The target is LppC, a putative bacterial lipoprotein. Its site is made mostly of loops and mixes nonpolar side chains with charged ones.

Target sequence: MRITSSKFKNGEKIPKLYTCEGYDWNPPVEFHDVPKEAKSLVMIMEDPDVPESIRPDKLWVHWIVYEIPPDCQGIPEHSPPPGTHGRGTNMRTAYMGPCPPDKEHRYFFNLYALDIMPDWPKGMTKEEVEKAIDDHIIAKAQLMGTYELETKAG

Starting minibinder, 67 residues: NEEDLEEVELPFSLEEVKKNIVYKFGYDHETKEGFYAMQDPKTGELYLIIIYKENGKEKYRAFRMRN

A model of the two together, with the target as the first chain:
Amino acid sequence: MRITSSKFKNGEKIPKLYTCEGYDWNPPVEFHDVPKEAKSLVMIMEDPDVPESIRPDKLWVHWIVYEIPPDCQGIPEHSPPPGTHGRGTNMRTAYMGPCPPDKEHRYFFNLYALDIMPDWPKGMTKEEVEKAIDDHIIAKAQLMGTYELETKAG
Amino acid sequence: NEEDLEEVELPFSLEEVKKNIVYKFGYDHETKEGFYAMQDPKTGELYLIIIYKENGKEKYRAFRMRN
Repeated sequence: MRITSSKFKNGEKIPKLYTCEGYDWNPPVEFHDVPKEAKSLVMIMEDPDVPESIRPDKLWVHWIVYEIPPDCQGIPEHSPPPGTHGRGTNMRTAYMGPCPPDKEHRYFFNLYALDIMPDWPKGMTKEEVEKAIDDHIIAKAQLMGTYELETKAG
Repeated sequence: NEEDLEEVELPFSLEEVKKNIVYKFGYDHETKEGFYAMQDPKTGELYLIIIYKENGKEKYRAFRMRN
């Protein structure tokens, strides 16, 4: 199983369009070689590079989608994802683009294939989703992009 | 749990909050909200700040930074 984007390769800079310096659109992502046994997919986008002085866990969660159909080929640019939307660290359910004020940060798009299609409430947090999927994961994949502000804030 | 953040009322004006912002997390284009960390200059305590508009006026909500 793989997750890719047509707009940046793994380890490349996320285009400005998908960040706070652009339109904050969700990037296109593609899902490949999903196991035929998969009943649903989960995707979690997160930044682990928040300074420890600001957040002890160094984490900011930008995007959560679960109950994605297993035959979904991806999420198009600037499009609501199929499935149920979870709640990021901003306490909102929409994609939040990169906006790292201090330095280059890494943004991980983590994809999980599950052996269940659950019926979970809208707005679950990363912690709730990870606990719920732990015993059901049959495959994992990751895409990483970076971003550094082109114009310093303030 | 970080997702159960406690909302608090601070004795600061919006201008005082802005002067004491120490980090920007980003902006939510659907809700039109900015997300920041503020540090109280007297106590050093960190707060999560949401800046939003209500009836054309900027306002803020503050939450304890728990993790």

All structures and effects on binding here are presumably reasonable estimates from computation, not measurements. Each step modifies the parent, the best design so far. Residues belong to the binder unless labelled as the target's.

## Step 1: K24M/E33N

K24, on strand 2, grazes target C99 and P101; E33, on strand 3, forms a salt bridge with target R92. Versus the parent, the variant is predicted to bind far worse. No reliable pose emerges. Neutral asparagine cannot keep the charge pairing, which may contribute.

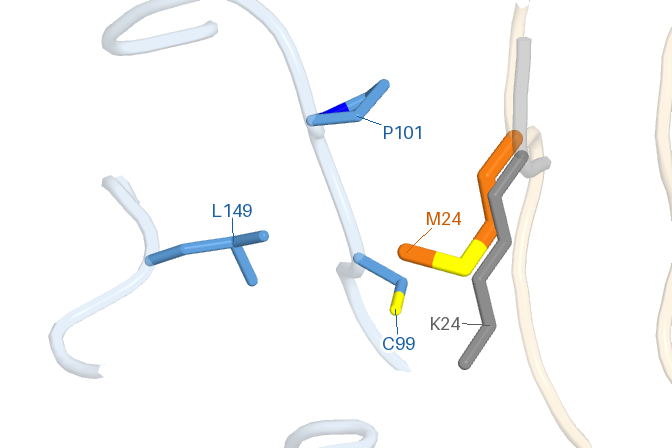
K24M near target C99 and P101, with the old side chain gray, the new one orange and target residues blue. In every panel, a dashed line is a polar contact in that particular model; the text counts only contacts that most of the models share.

## Step 2: Y23L/K24R/G26R/N67F

Y23 rests against target V50, P51, I54 and P101, K24 and G26 skim target C99, and terminal N67 meets target P56. Predicted binding is impaired. The pose changes: R26 hydrogen-bonds to the backbone of target P101, and F67 settles among target V50, W60 and P101. L23 keeps only target P51 and I54, so the lost ring coverage may outweigh these additions.

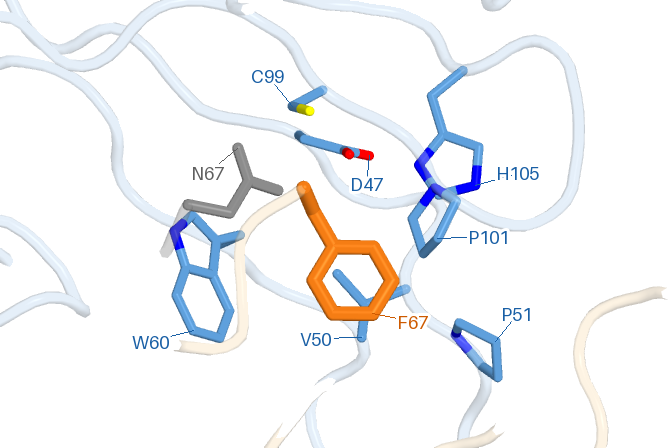
N67F among target V50, W60, P101 and H105, with the parent overlaid on the variant's pose.

## Step 3: N1L/A37L/R61K

N1 has no stable partner, A37 brushes target I54, and R61 sits near the like-charged target R92. The computed verdict is a large loss. The complex has no dependable arrangement; crowding by leucine at 37 is one possible cause.

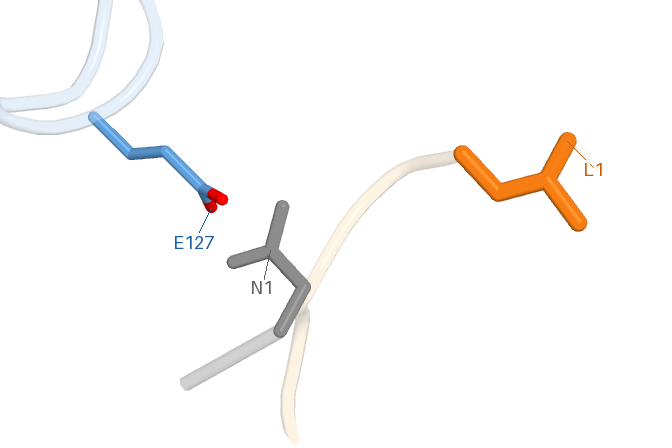
N1L near target E127, with the variant overlaid on the parent's pose.

## Step 4: E33A/L46I

E33 pairs with target R92, and L46, on strand 4, lies against target I54. The variant is expected to bind more weakly than the parent. A33 hardly reaches target R92, and I46 only grazes target S53 and I54. Losing the salt bridge and loosening the nonpolar fit could both matter.

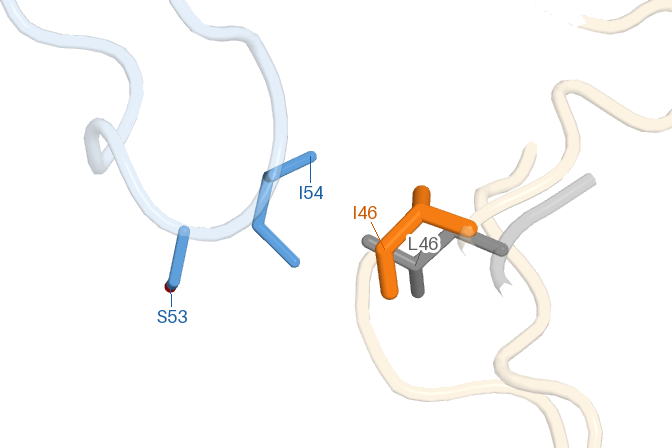
L46I beside target S53 and I54.

## Step 5: G26I/F35L

G26 lightly touches target M96 and C99, while F35 covers target W60 and N90. Against the parent, modelled binding is far worse. In an altered pose, I26 takes up target W60 and N90, and L35 retains only target W60. Bulk replacing glycine may displace the sheet, though the missing ring is also suspect.

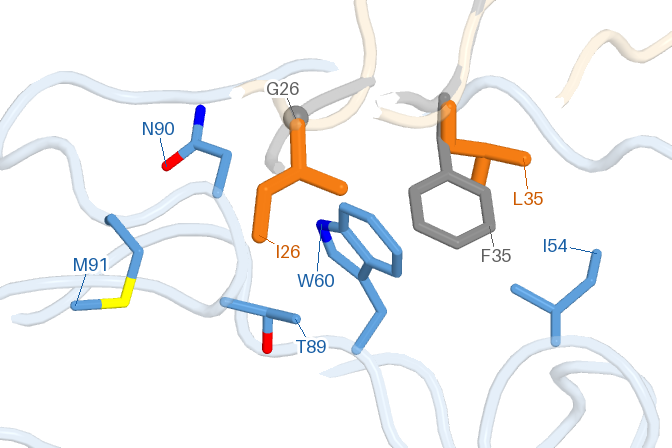
F35L and G26I near target W60 and N90, with the parent overlaid on the variant's pose.

## Step 6: E3P/F25L/D28S/N67I

F25, on strand 2, contacts target I54, R55 and W60. E3 has no steady partner, D28 skims target N90 and R92, and N67 meets target P56. Predicted binding is severely impaired, and the pose is uncertain. Leucine offers less surface than phenylalanine, but any of these substitutions could be responsible.

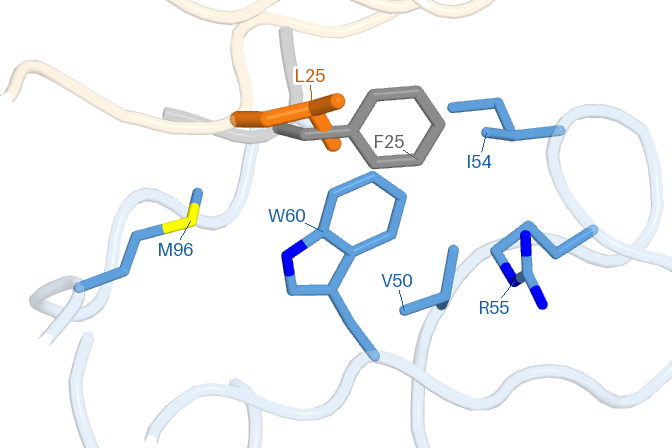
F25L near target I54, R55 and W60.

## Step 7: E33D/F35Y/A37Q

These strand 3 positions face target R92, target W60 and N90, and, lightly, target I54, respectively. The predicted verdict is a large loss. No convincing complex forms. Aspartate keeps the charge but shortens its reach, and glutamine brings polar bulk toward a nonpolar residue; either might hurt.

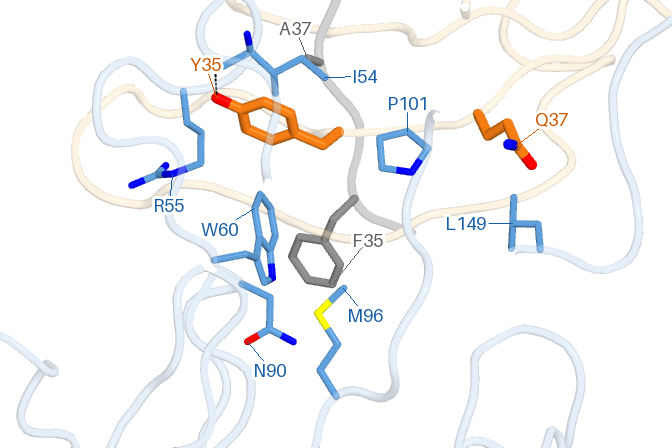
F35Y and A37Q near target I54, W60 and N90.

## Step 8: V22I/T31Y

V22 just reaches target I54, and loop residue T31 just reaches target R92. The variant is expected to bind much more weakly than the parent. Yet both larger side chains now pack against those partners, so the contacts do not explain the result.

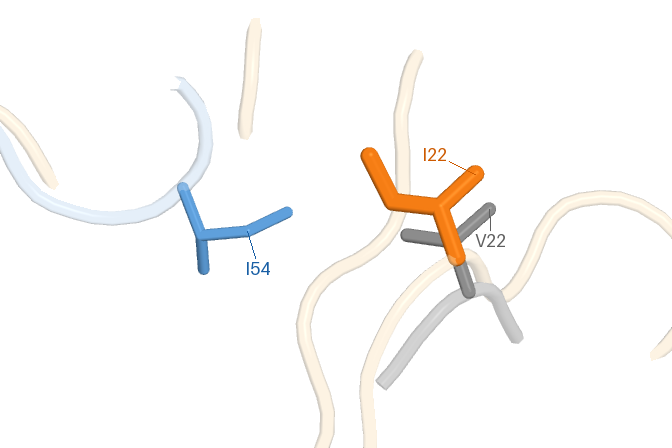
V22I beside target I54.

## Step 9: K24R/F25L/D28L/M65L

F25 spans target I54, R55 and W60. The others make glancing contacts: K24 with target P101, D28 with target R92, and M65 with target R55. Relative to the parent, the variant is predicted to bind worse. R24 packs against target C99 and P101, and L28 against target R92 and M96. However, L25 keeps only target W60, which L48 no longer contacts. Thinner coverage there probably offsets the additions.

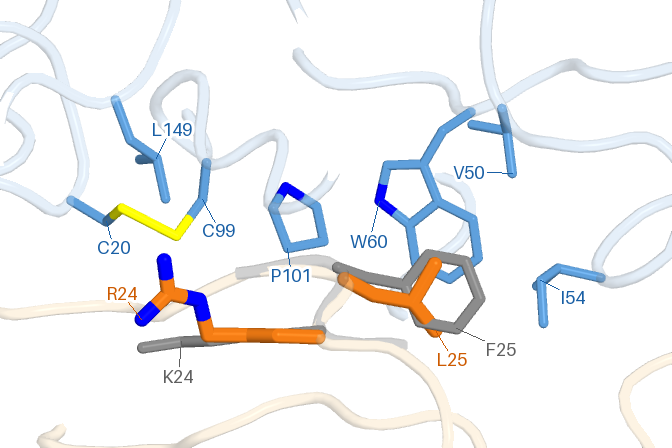
F25L and K24R near target I54, W60, C99 and P101.

## Step 10: F25L/F35L/L48F

All three original residues converge on target W60 from different strands. Computed binding is badly impaired, with no trustworthy pose. A ring at 48 apparently cannot replace those at 25 and 35, suggesting that shape matters beyond hydrophobicity.

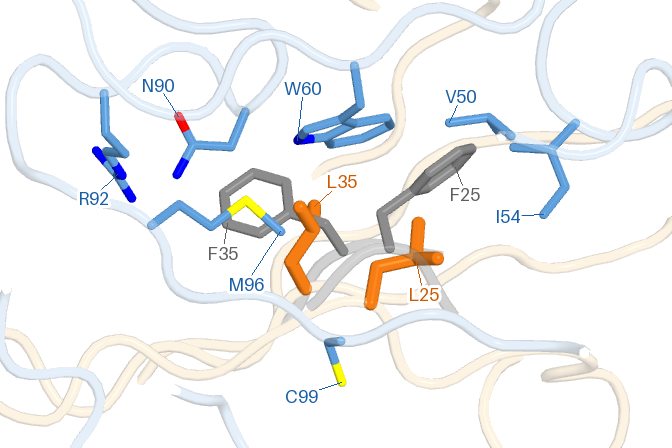
F25L and F35L around target W60.

## Step 11: N1Q/D28M/F35Y

N1 lacks a steady contact, D28 skims target N90 and R92, and F35 covers target W60 and N90. The predicted verdict is a gain, and this variant becomes the parent. M28 packs along target R92, Y35 adds target M96, and H29 gains a backbone hydrogen bond to target D24. Broader packing is the likely benefit. Tyrosine at 35 is thus tolerated here, which points to its companions in step 7.

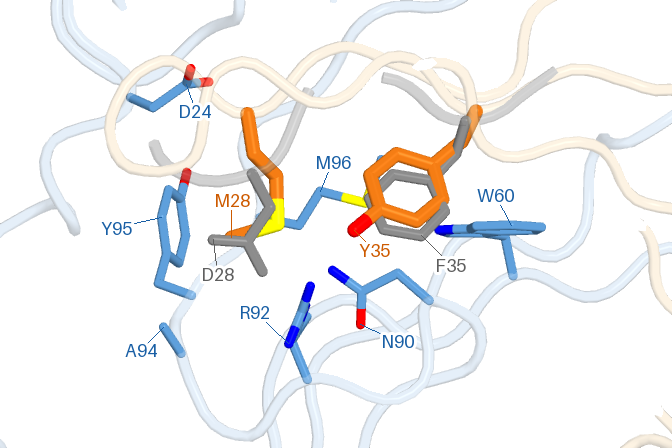
F35Y and D28M near target W60, N90, R92 and M96.

## Step 12: F25L/R66L

F25 lies against target I54, R55 and W60; R66 grazes target P56. The variant is expected to bind far more weakly than the parent. L66 packs against target P56, but L25 trades target I54 and R55 for target P101, and Y23 loses target V50 and P51. The ring at 25 may help seat its neighbor.

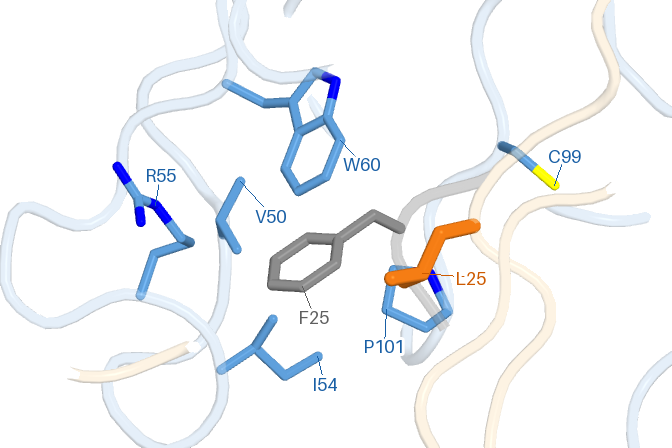
F25L near target I54, W60 and P101.

## Step 13: E3K/E33F/N67Q

E3 sits near the like-charged target E127, E33 pairs with target R92, and N67 brushes target P56. Versus the parent, predicted binding is far worse, and the pose is unresolved. Any relief of repulsion at 3 seems insufficient when the salt bridge at 33 is removed.

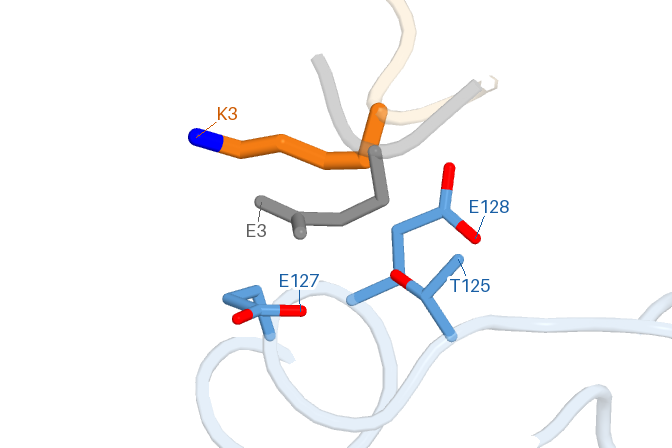
E3K near target T125, E127 and E128.

## Step 14: Q1L/F25N/A37F/N67P

Q1 has no steady partner, F25 covers target I54, R55 and W60, A37 skims target I54, and N67 skims target P56. Modelled binding is greatly impaired. No reliable pose is found. Polar asparagine likely suits the nonpolar patch poorly, and phenylalanine at 37 may crowd it.

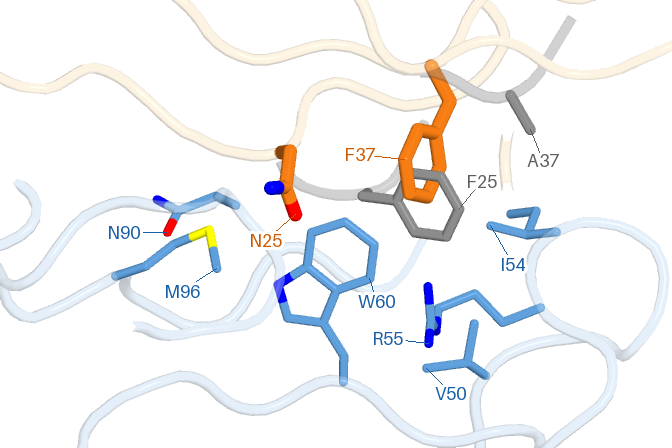
F25N and A37F near target I54, R55 and W60.

## Step 15: E2D/K24R/R66W

E2 has no stable contact, K24 rests on target P101, and R66 grazes target P56. The computed verdict is neutral, so the parent stays. D2 reaches target E128, R24 adds target C99, and W66 packs against target P56. These peripheral additions appear to bring little net benefit.

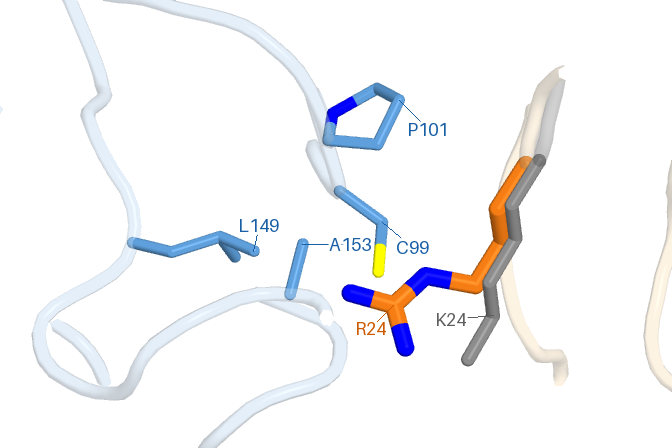
K24R near target C99 and P101.

## Step 16: E2N/L5Y/Q39K/M65L

E2 and Q39 lack steady partners, L5 on strand 1 contacts target M91, and M65 skims target I54 and R55. The variant is expected to bind more strongly than the parent, and replaces it. Y5 packs against and hydrogen-bonds to target R55, while N2 meets target T125; K39 and L65 add little contact. Tyrosine's hydroxyl and the removal of an acid near target E128 are plausible contributors.

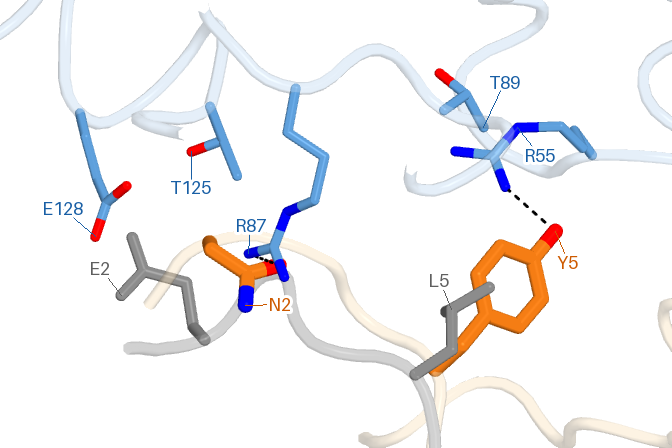
E2N and L5Y near target R55, T125 and E128, with the parent overlaid on the variant's pose.

## Step 17: D4E/F63Y

D4 lies near the like-charged target E127, and F63, on strand 5, rests on target M91. Compared with the parent, the variant is predicted to bind better and is carried forward. E4 forms a salt bridge with target R55, despite nearby target D57. Y63 keeps target M91, while Y5 retains its hydrogen bond but loses its packing. Glutamate's longer reach probably helps, though it is not tested alone.

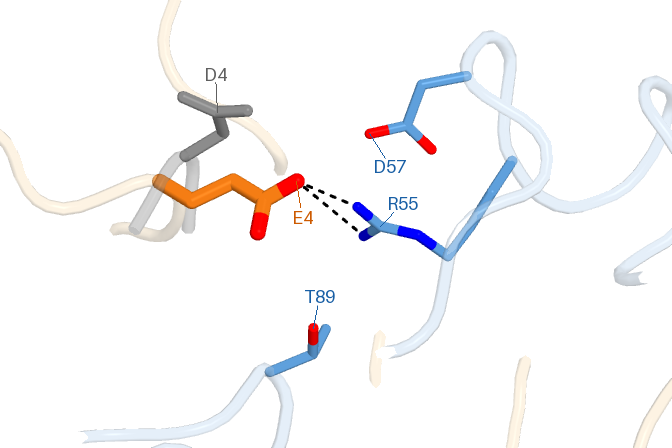
D4E near target R55 and D57.

## Step 18: L14I/F25L

L14, in the helix, has no steady target contact; F25 contacts target I54, R55 and W60. Predicted binding is strongly impaired. I14 stays off the interface, L25 loses target R55, and Y23 again leaves target V50 and P51. The echo of step 12 implicates F25L, although I14 could also disturb the fold.

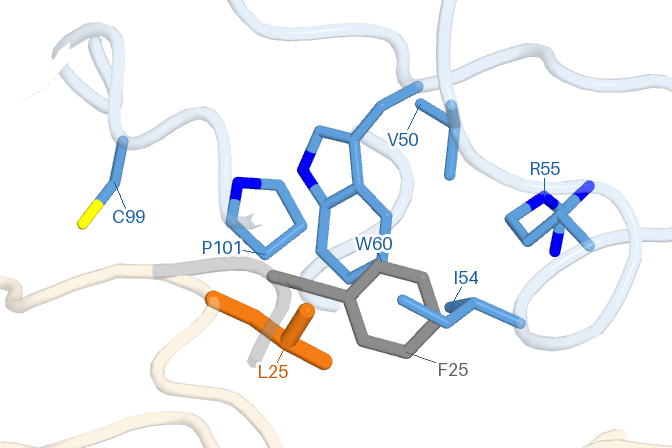
F25L near target V50, I54, R55 and W60.

## What the target wants

The best design comes from step 17 and carries N1Q/E2N/D4E/L5Y/D28M/F35Y/Q39K/F63Y/M65L. It is predicted to bind far better than the start, with a confidently modelled interface.

Final sequence: QNEEYEEVELPFSLEEVKKNIVYKFGYMHETKEGYYAMKDPKTGELYLIIIYKENGKEKYRAYRLRN

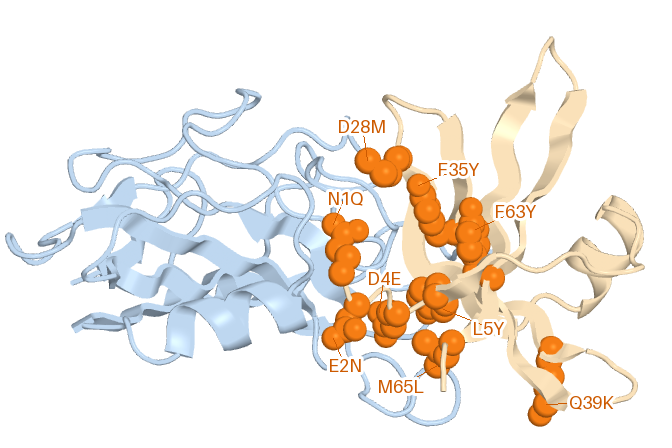
The final complex, with the target pale blue, the binder pale orange and side chains differing from the start as orange spheres.

The predictions favor aromatic Y23 and F25, supported by L46 and L48, over the nonpolar patch of target V50, P51, I54, W60 and P101. They also favor a ring at 35, with tyrosine reaching target N90 and M96, and one at 63 against target M91. Around this core, E33 pairs with target R92, E4 and Y5 offer a charge and a hydroxyl to target R55, and H29 hydrogen-bonds with target C20, G22 and D24.

Every variant that replaces F25 or E33, enlarges G26 or A37, or puts leucine at 35 is predicted to fare worse. None of these substitutions is tested alone, but the predictions favor avoiding them, and they give no reason to trade the core rings or the salt bridge for extra contacts at the edges.